Changing a minibinder against a Rhodobium UspA domain-containing protein

The target was a UspA domain-containing protein from Rhodobium.

Target sequence: MTKTILIPVDISQIDAAKAALRFARQTLNLGEAHCVLLNVMPQIPAYITAELPGELVGQTRDDTANSLSSLAMGEGLRDFKTVVRDGHAGREILDVASKLKPDLILMSSHDPGLADYFLGSVAAYVVRHAHTSVLIVREPAK

Starting binder sequence: DEDDDEDTVIIPAAGEAARRQDPAELEARAKRAKKLVFVIDLPPPSELSPEELEEIRLALRIVRREVLGIDQ

Predicted starting complex, target first:
């Protein structure tokens, strides 16, 4: 049975995502899994969005999807999809998980100087509310 | 569901909490859990003791066996 892994990615911290994916591929045989890479874009107030050209909004979502695809291909994933949402990261991740019903949610944490923190705020929200097993991979300080 | 917290098992990869757990008991709890939560620090090799490495290996074994169904 092919396992499905939901992988929320913070595009602003792509290096952390690369490290987590490399680790998971090397240690968990991720190449045989179906991976869904998800980015949740920040919500921009509607009155600002109404003044933006529609082409710019579409290009931003396309750039995000392309970044996810490049990440997946660069880390050797062969069976993947990309999903782009907008809104509150924790809520959108849970919404996608409730519909996708993955076997695992794999998240990275990119705040290496905060050894006292157990999890980032999005990861903590997901761990608290998800009905799916969660693997958090934290990077050490550079 | 009245027992959600009891059905969730946190698998620490390293540190004091991981050292305080019997590996066999942790694996048994993991098999019964409805949800597993793993936290793994990506280690620079020079910063991990042999004990910390073994704790990470245990966590990875549980992920592979209990979540992904591999390790045959």
């Amino acid at each position: 049975m092919t396992k499905t892994i939901l992988i929320p990615v913070d595009i602003s911290q792509i290096d952390a995502a690369k490290a987590a994916l490399r680790f998971a591929r090397q240690t968990l045989n991720l190449g045989e899994a179906h991976c869904v890479l998800l980015n949740v874009m920040p919500q921009i107030p509607a009155y600002i969005t109404a003044e933006l050209p529609g082409e710019l909004v579409g290009q931003t979502r396309d750039d995000t999807a392309n970044s996810l695809s490049s990440l997946a291909m660069g880390e050797g994933l062969r069976d993947f999809k990309t999903v782009v949402r907008d809104g509150h990261a924790g809520r959108e991740i849970l919404d996608v998980a409730s519909k996708l019903k993955p076997d695992l949610i794999l998240m990275s944490s990119h705040d290496p100087g905060l050894a006292d923190y157990f999890l980032g705020s999005v990861a903590a929200y997901v761990v608290r509310h998800a009905h799916t097993s969660v693997l958090i991979v934290r990077e050490p300080a550079k | 569901d009245e027992d959600d917290d009891e059905d969730t098992v946190i698998i620490p990869a390293a540190g004091e909490a991981a050292r305080r757990q019997d590996p066999a008991e942790l694996e048994a709890r993991a098999k019964r859990a409805k949800k597993l939560v793993f936290v793994i620090d990506l280690p620079p090799p020079s910063e991990l003791s042999p004990e910390e490495l073994e704790e990470i290996r245990l966590a990875l074994r549980i992920v592979r066996r209990e979540v992904l169904g591999i390790d045959q």

All structures and binding effects described here were computed, and none was measured.

The first step changed V39I in the binder, and the predicted verdict was neutral for binding. V39, on the binder's second strand, lay against target R138. Isoleucine kept that contact and reached target L119, while binder L60 gained contact with target L28. The extra carbon fitted without a clear benefit, so the starting design remained the reference, the best design so far on which each step was built.

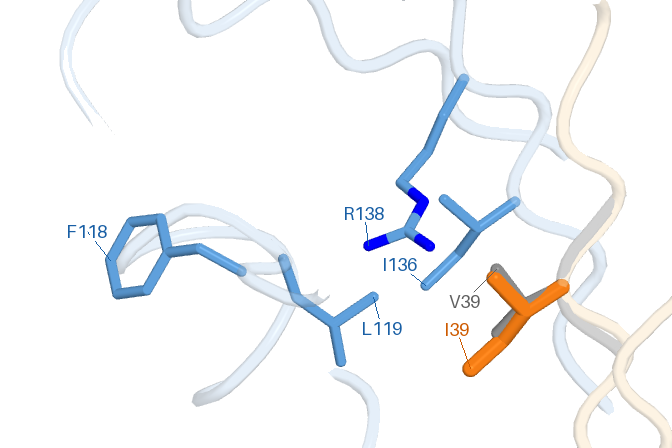
V39I near target L119, I136 and R138, with the old side chain in gray, the new one in orange and target residues in blue. Here and below, any dashes link polar atoms that lie close in one sampled model; only those that persist from model to model count as bonds in the text.

After V37W + V39F, predicted affinity fell steeply relative to the reference. These strand valines had rested against target V127 and R138, respectively, and the variant could not be placed reliably on the target. The aromatic rings may have been too bulky, though neither was tested alone. Both were discarded.

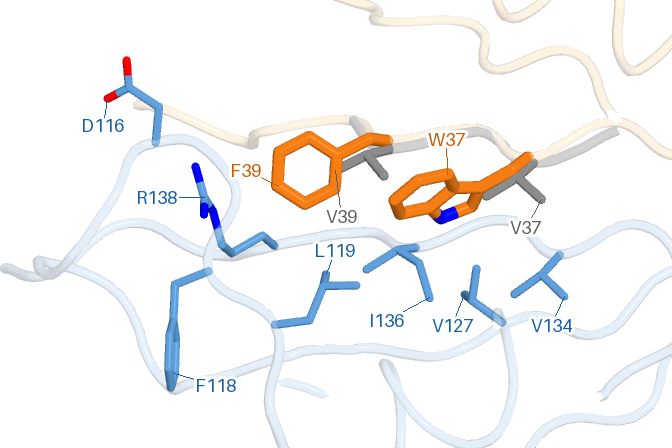
V37W + V39F, with target L119, V127, V134, I136 and R138.

F38Y weakened predicted binding and was dropped. Both residues formed backbone hydrogen bonds with target V134 and I136, pairing binder strand with target strand, and both laid their rings against target L135. The unchanged contacts did not explain the loss, although tyrosine's hydroxyl may have been poorly suited to a nonpolar setting.

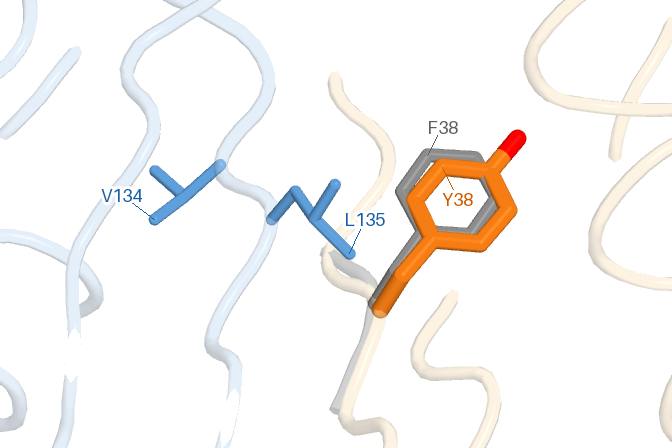
F38Y beside target V134 and L135.

Variant L42P was classed as lowering predicted affinity and was not kept. In the loop just beyond the strand, L42 touched target A19, F23 and V137 and made a backbone hydrogen bond with target R138. Proline retained F23 and V137 but lost A19 and the hydrogen bond. Its short ring and lack of a backbone NH offered a likely explanation.

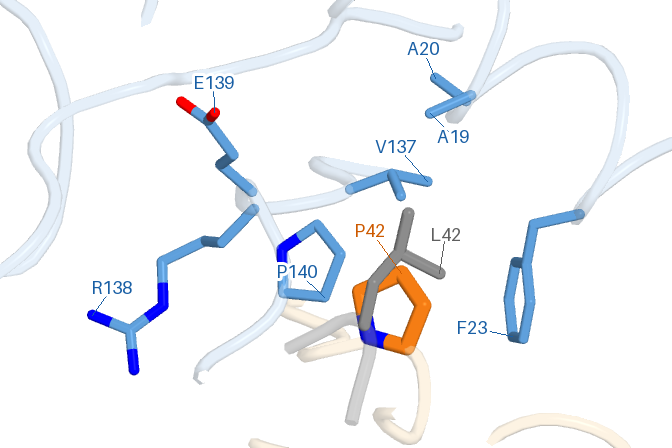
L42P among target A19, F23, V137 and R138.

Versus the reference, L60F + R64Q was predicted to bind worse. Both positions lay on the binder's second helix. Phenylalanine met target F23 and T27 as leucine had, and glutamine preserved arginine's hydrogen bond to the backbone of target T27. Binder V39 also gained contact with target L119. These contacts gave no clear reason for the decline, which could not be assigned to either change, and the pair was set aside.

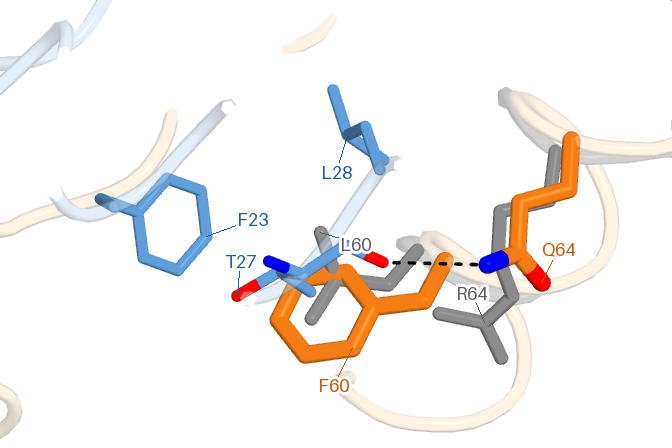
L60F + R64Q, with target F23, T27 and L28.

For L68K, the computed verdict was strongly destabilizing for binding. L68, further along that helix, had nestled against target K3 and L28, whereas the lysine variant had no dependable bound arrangement. Replacing a hydrophobic side chain with a positive one beside the target's own lysine was probably unfavorable. Leucine stayed.

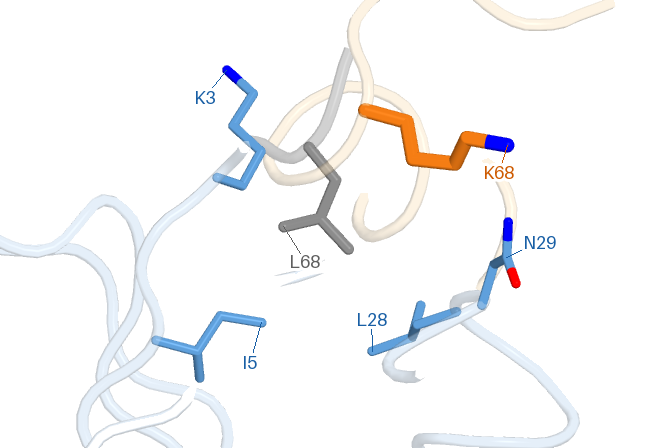
L68K near target K3, I5 and L28.

Predicted affinity decreased with K35A. At the start of the binder's pairing strand, K35 donated hydrogen bonds to the backbone of target V127 and A130 and lay along target H131 and T132. Alanine only grazed target H131, T132 and S133. The lost reach and amino group plausibly accounted for the result, and lysine was retained.

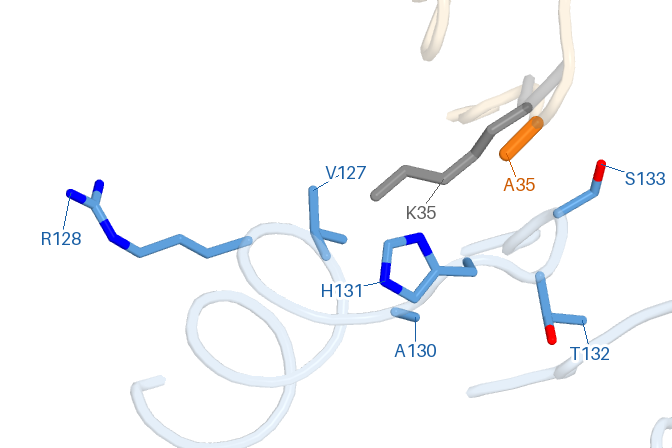
K35A, with target V127, A130, H131, T132 and S133.

V39I + P43I strengthened predicted binding. I39 added target L119 and I136 to valine's contact with target R138. In the following loop, P43 had made no lasting contact, while I43 brushed target P140. Because V39I alone had been neutral, the gain probably depended on P43I, by itself or in combination, perhaps through added nonpolar surface or a less constrained loop. This variant became the reference.

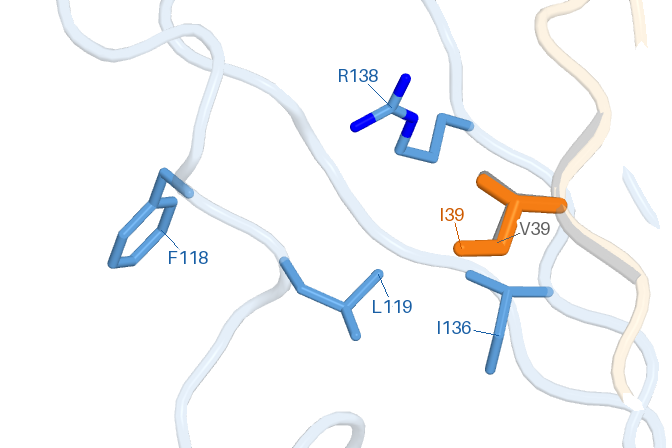
V39I, one change of the pair, near target L119, I136 and R138.

The prediction marked K35G as sharply affinity-lowering. Lysine's hydrogen bonds to the backbone of target V127 and A130 gave way to a backbone hydrogen bond between glycine and target H131. Binder K34 also bonded to the backbone of target R128, and binder L68 reached target I5 and L104, but these additions did not compensate. As with alanine, losing the lysine side chain appeared costly, and glycine may also have loosened the strand. The change was rejected.

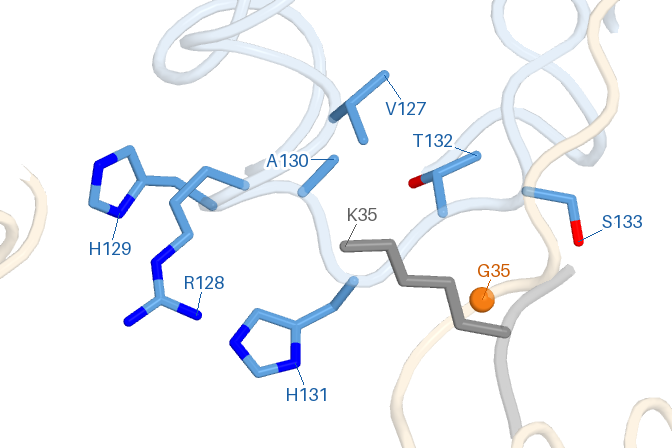
K35G, with target V127, R128, A130 and H131.

Compared with the reference, I56R was expected to bind better. I56, on the second helix, had no persistent target contact, and arginine only skimmed target F23. Elsewhere, however, binder E16 gained a salt bridge with target R138. The benefit may therefore have been indirect, although the contacts did not show how the two sites were linked. I56R joined V39I + P43I in the new reference.

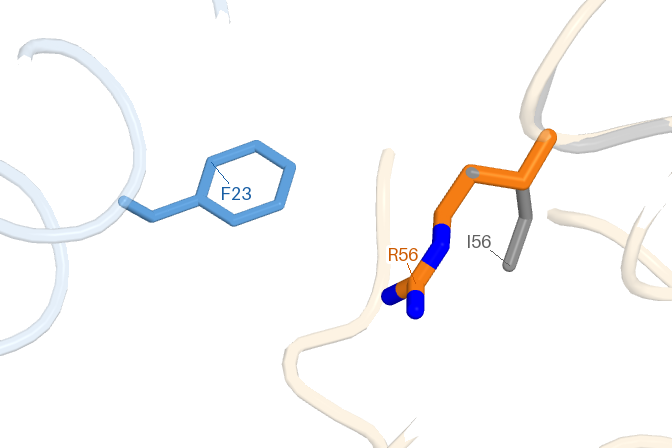
I56R near target F23.

The predicted verdict on V37S + F38V was neutral for binding. Serine only lightly touched target V127 and V134, where V37 had rested against V127. V38 kept phenylalanine's backbone bonds to target V134 and I136 and its contact with target L135. Binder K35 gained contact with target H131 and T132, and binder I39 with target I136. The smaller side chains seemed tolerable together while the strands stayed paired, but the reference was unchanged.

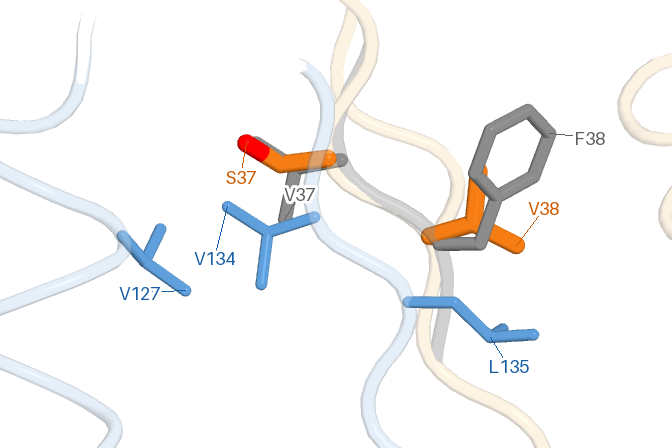
V37S + F38V, with target V127, V134 and L135.

Following I40L + E47A, modelled affinity dropped greatly, and no trustworthy complex emerged. I40 had combined side-chain contact with target F23 and L135 with backbone hydrogen bonds to target I136 and R138. E47, in a binder loop, had made no regular target contact. I40L was thus the likelier cause, since leucine branches differently and favors strands less than isoleucine, but the changes were never separated. Neither was kept.

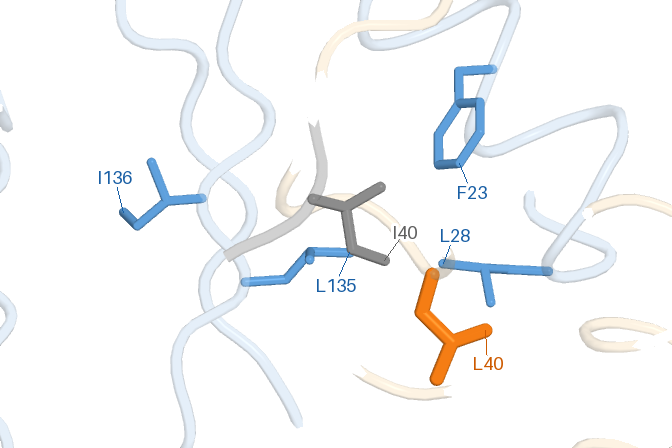
I40L, with the variant overlaid on the earlier design's pose, near target F23, L28, L135 and I136.

L36V left predicted binding essentially unchanged and was not adopted. Both strand residues used their backbone to hydrogen-bond with target S133 and V134, which probably explained why a smaller side chain sufficed. Elsewhere, binder L68 gained contact with target L104, and binder K35 ceased to lie against target A130.

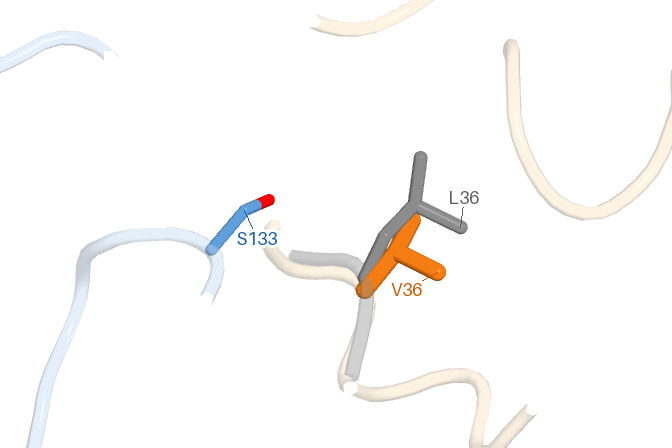
L36V beside target S133.

D41E + R64S was classed as affinity-lowering in the prediction. D41, at the strand's end, had lain against target R138 and formed a salt bridge with it. The longer glutamate merely grazed target R138 and P140, suggesting that charge alone was insufficient. Serine lost R64's hydrogen bond to target T27 and only brushed target L28. Binder E16 also lost its bridge to R138, and binder L68 its contact with target K3. Either change could have been responsible, and both were dropped.

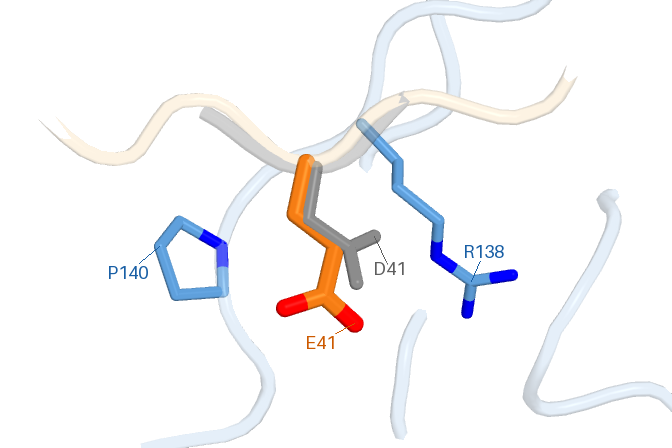
D41E, one change of the pair, with target R138 and P140.

Against the reference, L68R was predicted to bind far worse. Leucine's close contact with target K3 and L28 dwindled to a slight touch, and binder L60 lost target T27. A new hydrogen bond from binder E66 to target S133 did not make up the difference. Together with L68K, this suggested that the site disfavored long, positively charged side chains. L68 was again retained.

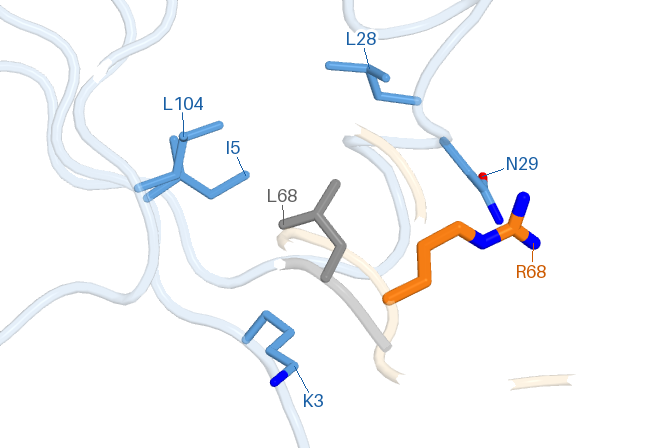
L68R near target K3, I5, L28 and L104.

For I39K + L42H, the computed verdict was destabilizing for binding. Lysine lost isoleucine's contact with target R138, possibly through charge repulsion, and only skimmed target I136. Histidine kept leucine's contacts with target A19 and F23 and the backbone bond to R138, but exchanged target V137 for contact and a hydrogen bond with target E139. Both changes made hydrophobic positions polar, and their separate effects remained unknown. The pair was discarded.

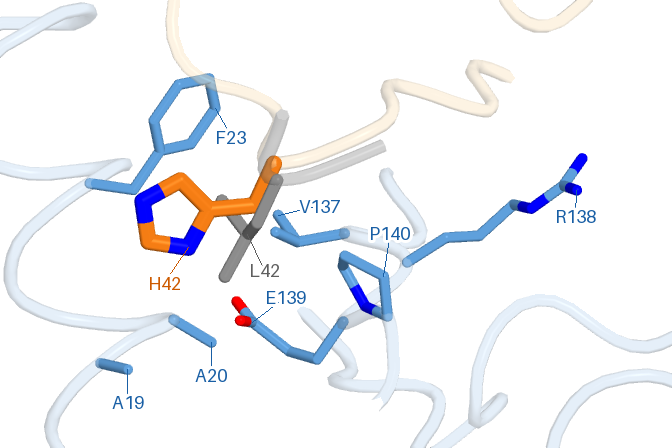
L42H, one change of the pair, with target A19, F23, V137, R138 and E139.

Expected affinity declined with E16A. This binder loop glutamate had bridged to target R138 while lying against the similarly charged target D116, and alanine maintained no target contact. The salt bridge apparently outweighed any repulsion, consistent with the indirect benefit inferred for I56R. E16 stayed.

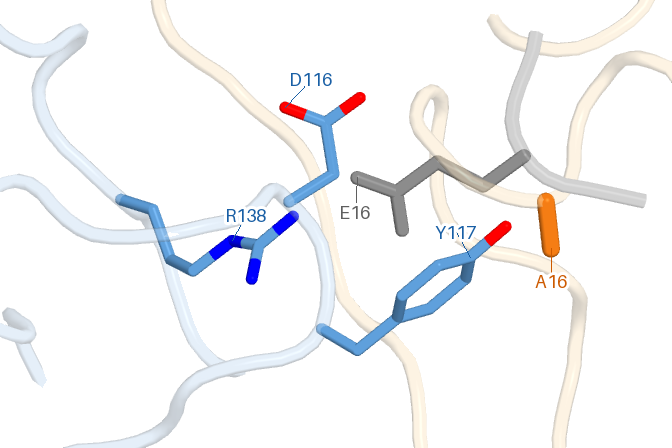
E16A, with target D116, Y117 and R138.

D1W + R64F greatly weakened predicted binding. At the binder's N-terminus, tryptophan reached target L119, whereas aspartate had made no stable contact. Phenylalanine lay against target T27 and L28 but could not supply arginine's hydrogen bond to the T27 backbone. Binder L60 lost target F23, and binder K35 traded side-chain packing with target A130 for T132. The new aromatic contacts may have disturbed existing ones, but neither change could be singled out, and neither was kept.

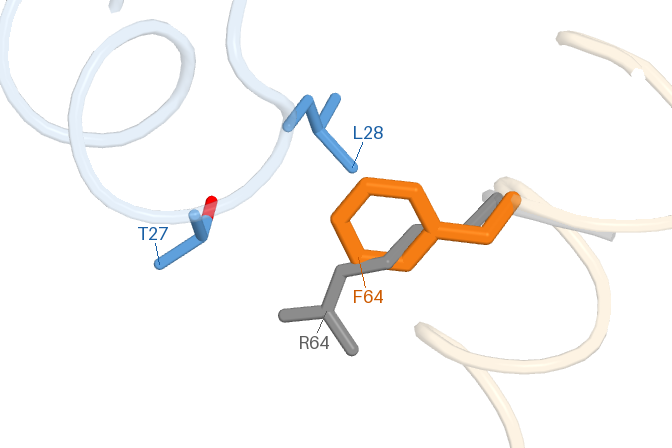
R64F, one change of the pair, with target T27 and L28.

The best design overall carried V39I + P43I + I56R. It was predicted to bind far better than the starting design, with a confidently modelled interface.

Final binder sequence: DEDDDEDTVIIPAAGEAARRQDPAELEARAKRAKKLVFIIDLIPPSELSPEELEERRLALRIVRREVLGIDQ

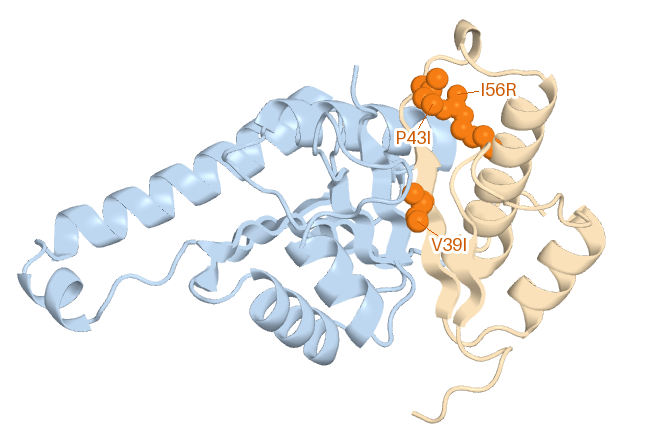
The whole final complex, with the target in pale blue, the binder in pale orange and side chains differing from the start as orange spheres.

The predictions favored a binder strand that paired with target V134 to R138 through the backbones of positions 36, 38, 40 and 42. Along it, they favored lysine at 35 to reach the backbone of target V127 and A130, and hydrophobic I40 and L42 against target F23, L135 and V137. Smaller side chains were tolerated at 36, and at 37 and 38 together. Around target R138, the preferred arrangement combined acidic E16 and D41 with I39 and with I43 beside target P140.

On the binder's helix, the predictions favored nonpolar L60, V63, V67 and L68 over the patch formed by target F23, T27, L28 and L104, although 63 and 67 were never varied. Arginine was preferred at 56, perhaps indirectly, and at 64, where replacements were tested only alongside other changes. The predictions argued against positive charge at 68, removing the side chain at 35 or 16, tyrosine at 38, proline at 42, and large aromatic rings at 37 and 39 together.